Researcher: The target is human Grifin: MAVQSKAFCAGGLAPGWKLLVQGHADSGEDRFETNFLLETGDIAFHIKPRFSSATVVGNAFQYGRWGPEQVSSIFPLAPGEPFEIEVSWDAEHFHVYAPEHKVLQFPCRQRPLGATTRVRVLSDHCLAQVELAKRGLSWGDRGY

The starting nanobody, numbered sequentially along its chain, is: QVQLVESGGALVQPGGSLRLSCAASGFTFSYHDMRWYRQAPGKEREWVAYISSDSGFTSYEDSVKGRFTISRDDARNTVYLQMNSLKPEDTAVYYCAKQGRHDRGFDYWGQGTQVTVSS

Computed backbone of the complex, before any changes:
Amino acid sequence: MAVQSKAFCAGGLAPGWKLLVQGHADSGEDRFETNFLLETGDIAFHIKPRFSSATVVGNAFQYGRWGPEQVSSIFPLAPGEPFEIEVSWDAEHFHVYAPEHKVLQFPCRQRPLGATTRVRVLSDHCLAQVELAKRGLSWGDRGY
Amino acid sequence: QVQLVESGGALVQPGGSLRLSCAASGFTFSYHDMRWYRQAPGKEREWVAYISSDSGFTSYEDSVKGRFTISRDDARNTVYLQMNSLKPEDTAVYYCAKQGRHDRGFDYWGQGTQVTVSS
Repeated sequence: MAVQSKAFCAGGLAPGWKLLVQGHADSGEDRFETNFLLETGDIAFHIKPRFSSATVVGNAFQYGRWGPEQVSSIFPLAPGEPFEIEVSWDAEHFHVYAPEHKVLQFPCRQRPLGATTRVRVLSDHCLAQVELAKRGLSWGDRGY
Repeated sequence: QVQLVESGGALVQPGGSLRLSCAASGFTFSYHDMRWYRQAPGKEREWVAYISSDSGFTSYEDSVKGRFTISRDDARNTVYLQMNSLKPEDTAVYYCAKQGRHDRGFDYWGQGTQVTVSS
């Protein structure tokens, strides 16, 4: 059964935040995607691991059409294994990381990032965590 | 197998109204954004309307804004396009579309339904 996780970002995406997706790759099926959407239905950033070719694909959807794909051969998933994917962004790019790899750097085709207010993850894989968090926050109980 | 079946197209006079329907099957309908497109004779297919999976957001191409309304009924796996104040320029084949795989360069489409607005 497909699993959907959603978040609404009031005021839109801001630099200094990240999306963390953790899960377990149940199969080699290409049914995992993450979309960063505008209220209009445009997609500022679409990211999809493609098991059939062992690639990670990035794209954008504007004015009812997909743009040109950007493809990375760095593929941090394996069937039957846990995975972790982190997406962060600044004014210029979306950045995709796995624990030991930078997977993809995708230039922002739609501006401003503040117009992108929804994040949606669709997966046939088992997802353990989907979380929006501030990137680079220091954790510190100094005195504990 | 994904299937989308449009219906409700007809011949109408300018100023008239029509409601188009698109019956969907072969996927979890409630998880997917849906769109209407249209293609007039000799023109490229153009986007018309969008509705998000939770019906919280809608958007429209400028020339139909205020005249057309997209809606969905997840219990019936159906998306609708209510078209009011129809103009001859709205004459086209109308298609519903599911957000598709970008790796194939297209969304999933129905066979379309013909709308003709003739004075």

Modeller: All structures and binding outcomes here are computed predictions, not measurements.

Researcher: After R35Y/Y50N/S59N, does the nanobody bind Grifin more or less avidly?

Modeller: Far less avidly, by prediction, so the starting sequence remains the working design. Originally, binder R35 and S59 hydrogen-bond to the target backbone at G41 and T40, respectively, and R35 rests against target F61. Binder Y50 covers target T40 and G41 and hydrogen-bonds to target R118. The variant cannot be placed reliably. It probably disrupts this network, but no single change can be blamed.

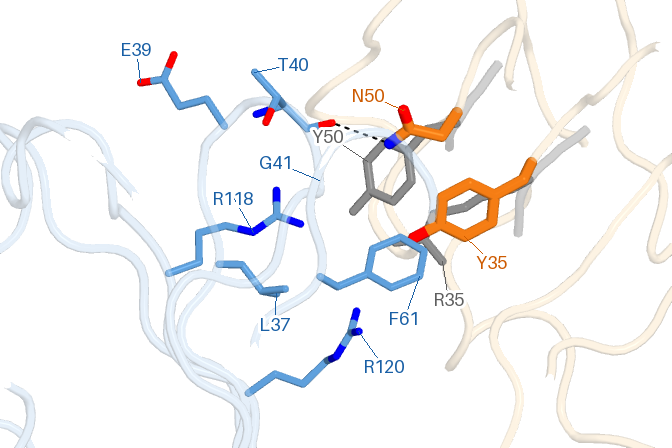
Binder changes Y50N and R35Y with target T40, G41, F61 and R118, showing old side chains in gray, new ones in orange and target residues in blue. In every panel, a dashed line is a polar contact in that particular model; the discussion ignores those that don't recur across predictions.

Researcher: Judge S53N/S59L/H102L: does binding drop?

Modeller: Yes, predicted binding drops sharply, and the changes are discarded. Binder S53 and S59 originally hydrogen-bond to target R120 and the T40 backbone, while binder H102 lies against target H46, V57, W66 and E69. Leucine has no hydroxyl to replace serine's, which may contribute, but the new arrangement is too uncertain to tell.

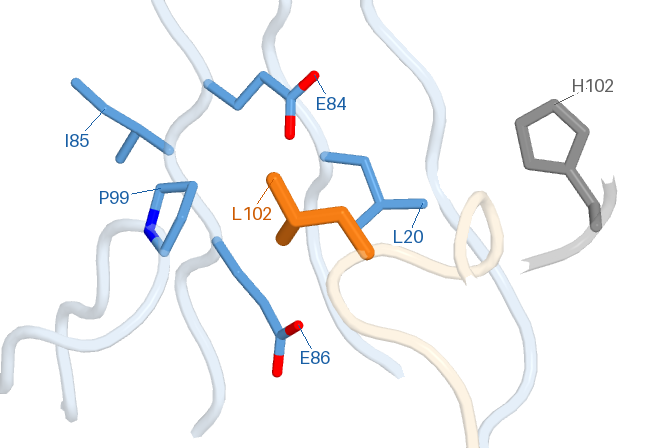
Binder H102L with target L20, E84, I85, E86 and P99, the old binder overlaid on the new pose.

Researcher: Is the binder improved by S53E/G100Q?

Modeller: It appears so, by a large predicted margin, and this becomes the working design. In CDR2, binder E53 replaces serine's hydrogen bond to target R120 with salt bridges to both K6 and R120. A longer, negatively charged side chain plausibly suits that basic patch. In CDR3, binder G100 only grazes target W66, whereas Q100 makes a backbone hydrogen bond with it. Binder Y31 loses its contact with target Q4. The two changes arrive together, so neither takes the credit alone.

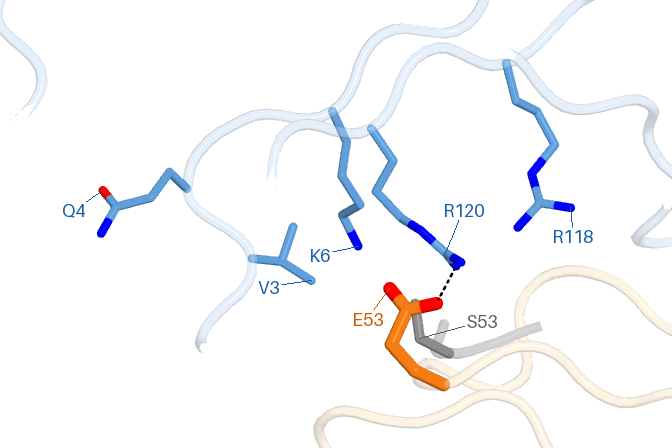
Binder S53E with target K6, R118 and R120.

Researcher: Does S59E/Q99L represent an improvement?

Modeller: No, a large predicted regression, so neither change stays. Binder S59 fits against target T40 and hydrogen-bonds to its backbone, while binder Q99 just brushes target I43 and W66. No dependable pose emerges for the variant. Every trial so far that replaces S59 fares badly, suggesting that a small hydroxyl suits this spot, although other changes always accompany it.

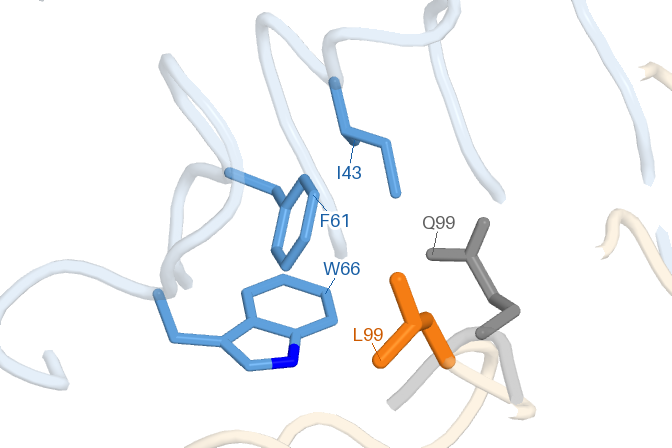
Binder Q99L with target I43, F61 and W66.

Researcher: True or false: Q99F would outperform the working design.

Modeller: False, it is predicted to underperform, and Q99 stays. Where the binder's glutamine makes only light contact, phenylalanine packs against target I43, F61 and W66, a seemingly good hydrophobic match. But the pose shifts. Binder E53 gains a salt bridge to target R118 and binder Q100 meets target M1, while binder R101 comes close to target R31. Repulsion between those last two arginines may outweigh the added contacts.

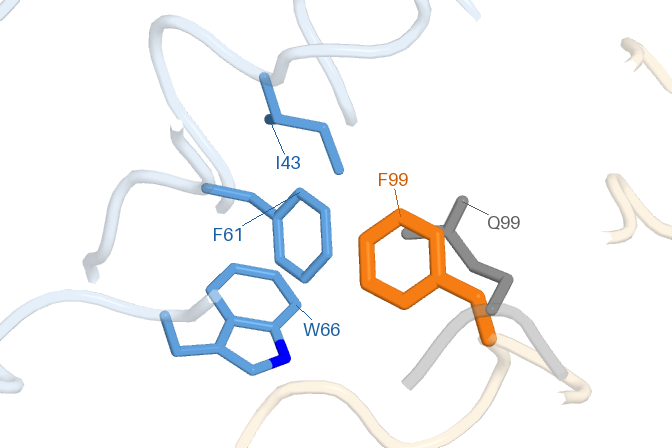
Binder Q99F with target I43, F61 and W66.

Researcher: Would Y50H/D54Q bind more weakly than the working design, or more strongly?

Modeller: Much more weakly, the prediction says, so both are rejected. In CDR2, binder Y50 lies over target T40 and G41 and hydrogen-bonds to R118, and binder D54 forms a salt bridge with target K6. Histidine has less reach than tyrosine, and glutamine lacks aspartate's charge. Either could matter, but the variant has no trustworthy pose to confirm it.

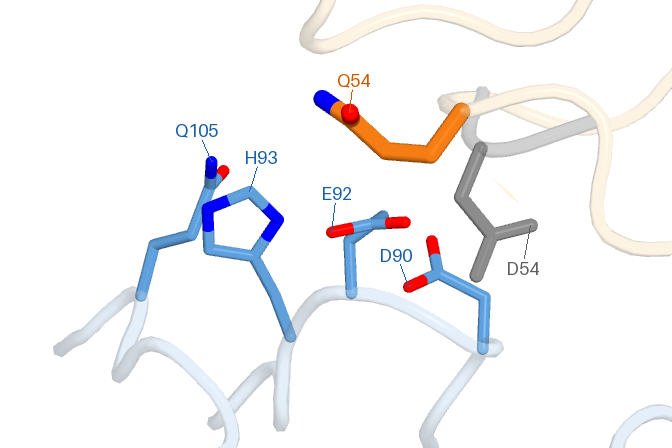
Binder D54Q with target D90, E92, H93 and Q105, the old binder overlaid on the new pose.

Researcher: After Q99M/R101W, is binding more or less avid?

Modeller: More avid, as modelled, and both changes join the working design. Binder M99 turns glutamine's faint contact into packing against target I43, F61 and W66. Binder R101 only skims target E33, W66 and L122, whereas W101 makes a backbone hydrogen bond with target K48. The pose shifts, bringing binder Y31 back to target Q4 and binder E53 into a salt bridge with target R118. The benefit could come from flexible hydrophobic packing, from removing a positive charge near basic target residues, or from both.

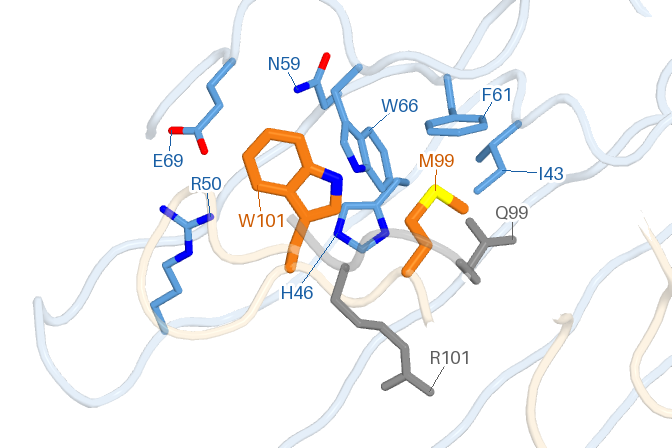
Binder R101W and Q99M with target I43, H46, R50, F61 and W66.

Researcher: Judge W101L: does binding drop?

Modeller: No, predicted binding holds steady, and W101 is kept. In place of the backbone bond to target K48, binder L101 settles against target H46, W66 and E69. Binder D103 and R104 gain salt bridges to target R50 and E69, respectively, while binder Y31 loses its packing against target A2 and Q4. The gains and losses may cancel.

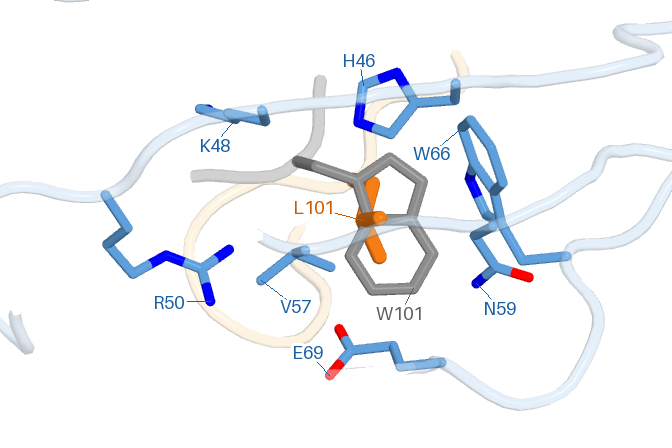
Binder W101L with target H46, K48, W66 and E69.

Researcher: Is the binder improved by W101Q?

Modeller: It appears not; computed binding is about the same, so W101 stays. The pose shifts, and binder Q101 makes its backbone hydrogen bond with target H46 instead of K48, while contacting target E33, H46 and W66. Binder Q100 gains a backbone bond with target W66, and binder H102 reaches target K48 and R50. With aromatic, aliphatic and polar residues faring alike, the tryptophan ring seems dispensable.

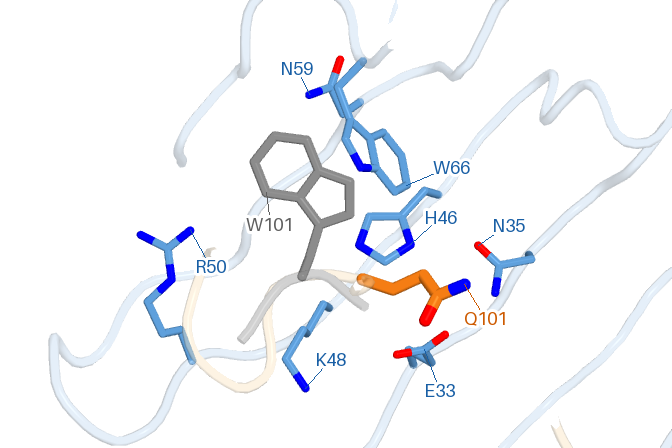
Binder W101Q with target E33, H46, K48 and W66.

Researcher: Does H102Y represent an improvement?

Modeller: No, predicted binding is neither better nor worse, and the change is set aside. In the working design, binder H102 hardly reaches target R31 and K48. Tyrosine nestles against target H46, W66 and E69 and hydrogen-bonds to N59 and E69. Binder E53 and Q100 add packing too, though E53 loses its salt bridge to target R118. The contacts do not clearly explain the tie.

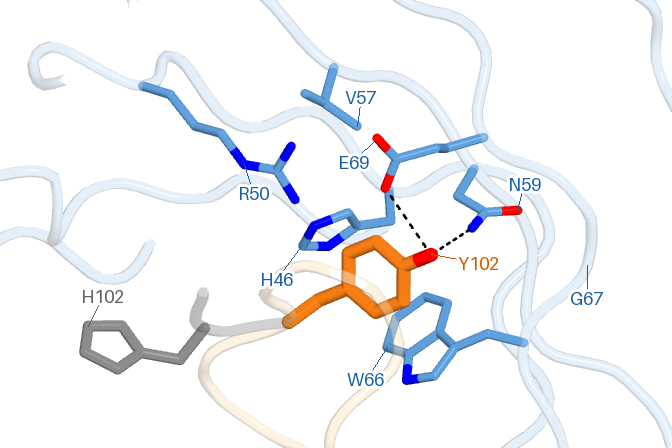
Binder H102Y with target H46, N59, W66 and E69, the old binder overlaid on the new pose.

Researcher: True or false: H102D would outperform the working design.

Modeller: True, it is predicted to bind better, and it is carried forward. Histidine's marginal contact gives way to a backbone hydrogen bond between binder D102 and target K48. Next door, binder D103 gains packing against target R50 and hydrogen bonds to the backbone and side chain of target S52. Aspartate may help position the loop, and its charge probably suits nearby target R31 and K48, although no salt bridge appears.

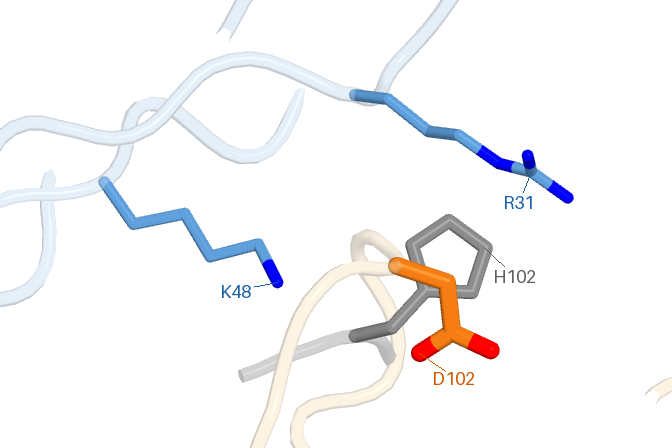
Binder H102D with target R31 and K48.

Researcher: Would D103L bind more weakly or more strongly?

Modeller: Probably neither; the predictions are roughly equal, so D103 remains. Binder L103 exchanges aspartate's contacts with target R50 and S52 for packing against target E29 and D30. Binder Y31 gains contacts with target V3 and Q4, and binder M99 with target W66, while binder W101 loses its bond to target K48. Aspartate's hydrogen bonds therefore look replaceable.

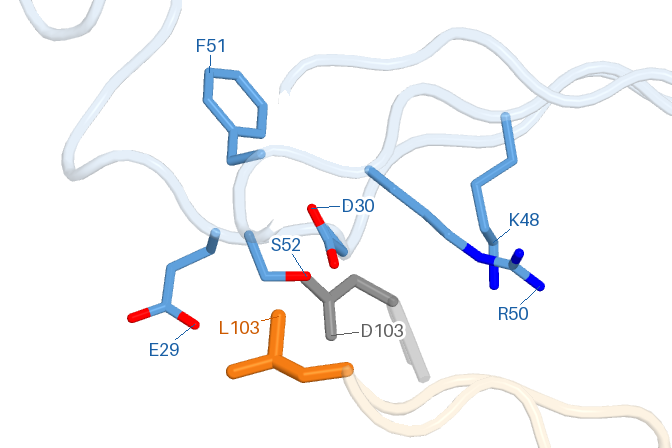
Binder D103L with target E29, D30, R50 and S52.

Researcher: After Y31H/M99F/Q100T, does the nanobody bind more or less avidly?

Modeller: Apparently neither; modelled binding looks unchanged, and the working design stands. Binder H31 keeps tyrosine's packing against target A2 and L122, loses Q4, and hydrogen-bonds to the A2 backbone. Binder F99 touches target I43, F61 and W66, where M99 now packs against F61 alone. Binder T100 gives up glutamine's hydrogen bond to target H46 and contact with W66, and merely brushes target E33. These effects may offset each other, and phenylalanine at 99 seems tolerable in this setting, which lacks binder R101.

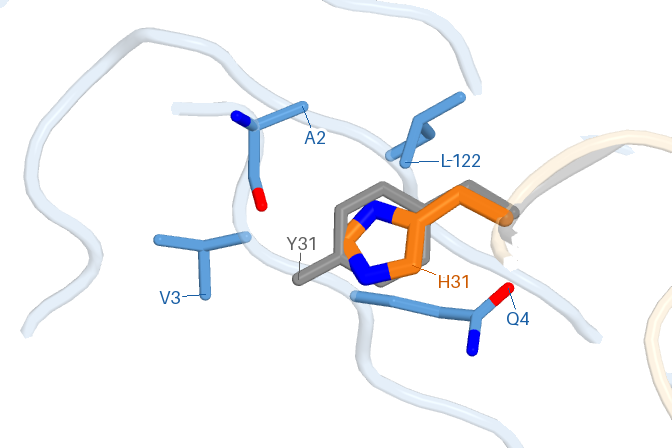
Binder Y31H with target A2, V3, Q4 and L122.

Researcher: Judge D33G/R35N/D107I: does binding drop?

Modeller: Yes, predicted binding falls steeply, and none of these is kept. Beforehand, binder D33 forms a salt bridge with target R120, binder R35 engages target G41 and F61, and binder D107 hydrogen-bonds to target W66. Glycine removes a charge, asparagine shortens the reach, and isoleucine's side chain cannot hydrogen-bond. Any of these could hurt, and the variant's placement is too doubtful to interpret.

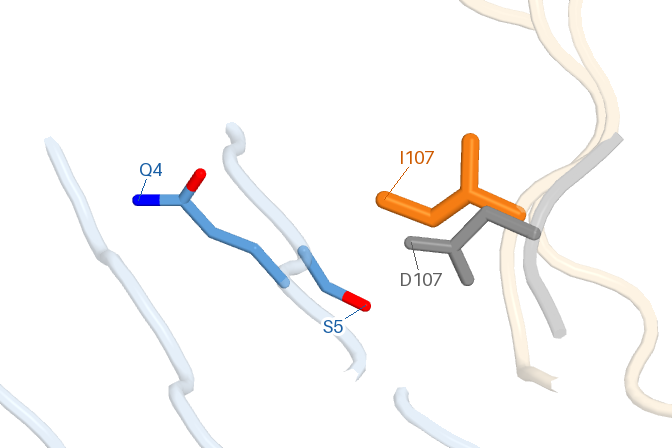
Binder D107I with target Q4 and S5, the old binder overlaid on the new pose.

Researcher: Which design is best overall?

Modeller: The one carrying S53E/Q99M/G100Q/R101W/H102D, which has a confidently modelled interface and is predicted to bind far better than the start: QVQLVESGGALVQPGGSLRLSCAASGFTFSYHDMRWYRQAPGKEREWVAYISEDSGFTSYEDSVKGRFTISRDDARNTVYLQMNSLKPEDTAVYYCAKMQWDDRGFDYWGQGTQVTVSS

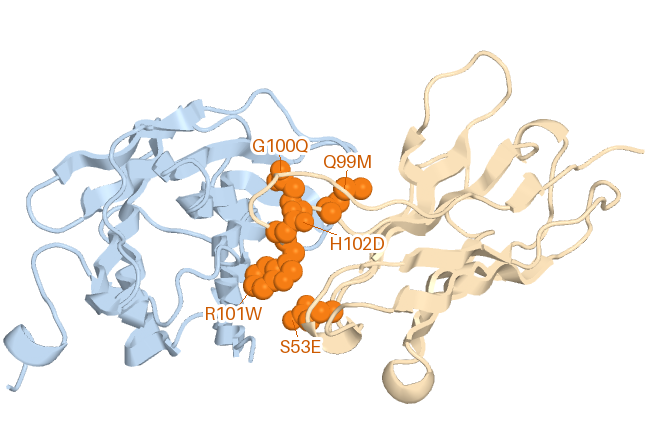
The whole final complex, with Grifin in pale blue, the binder in pale orange and side chains that differ from the start as orange spheres.

Researcher: What does Grifin want from a binder?

Modeller: The predictions favor acidic side chains at binder positions 33, 53 and 54, facing target K6 and R120. They favor keeping the binder's long R35, aromatic Y50 and small, polar S59 around target T40 and G41, along with binder D107 against target W66. The evidence for all of these comes from grouped changes. Binder F57 also packs against target F8, E39 and R118, and framework Y37, E44 and W47 meet target G64 and R65, though no trial varies them.

In the binder's CDR3, the preferred combination is hydrophobic methionine at 99 against target F61, glutamine at 100 beside target H46 and W66, an uncharged residue at 101, and aspartate at 102 near target K48. Positions 31 and 103 allow some latitude. The predictions argue against stripping out the polar anchors, placing positive charge near target R31 and K48, or assuming that extra contacts alone make a better design.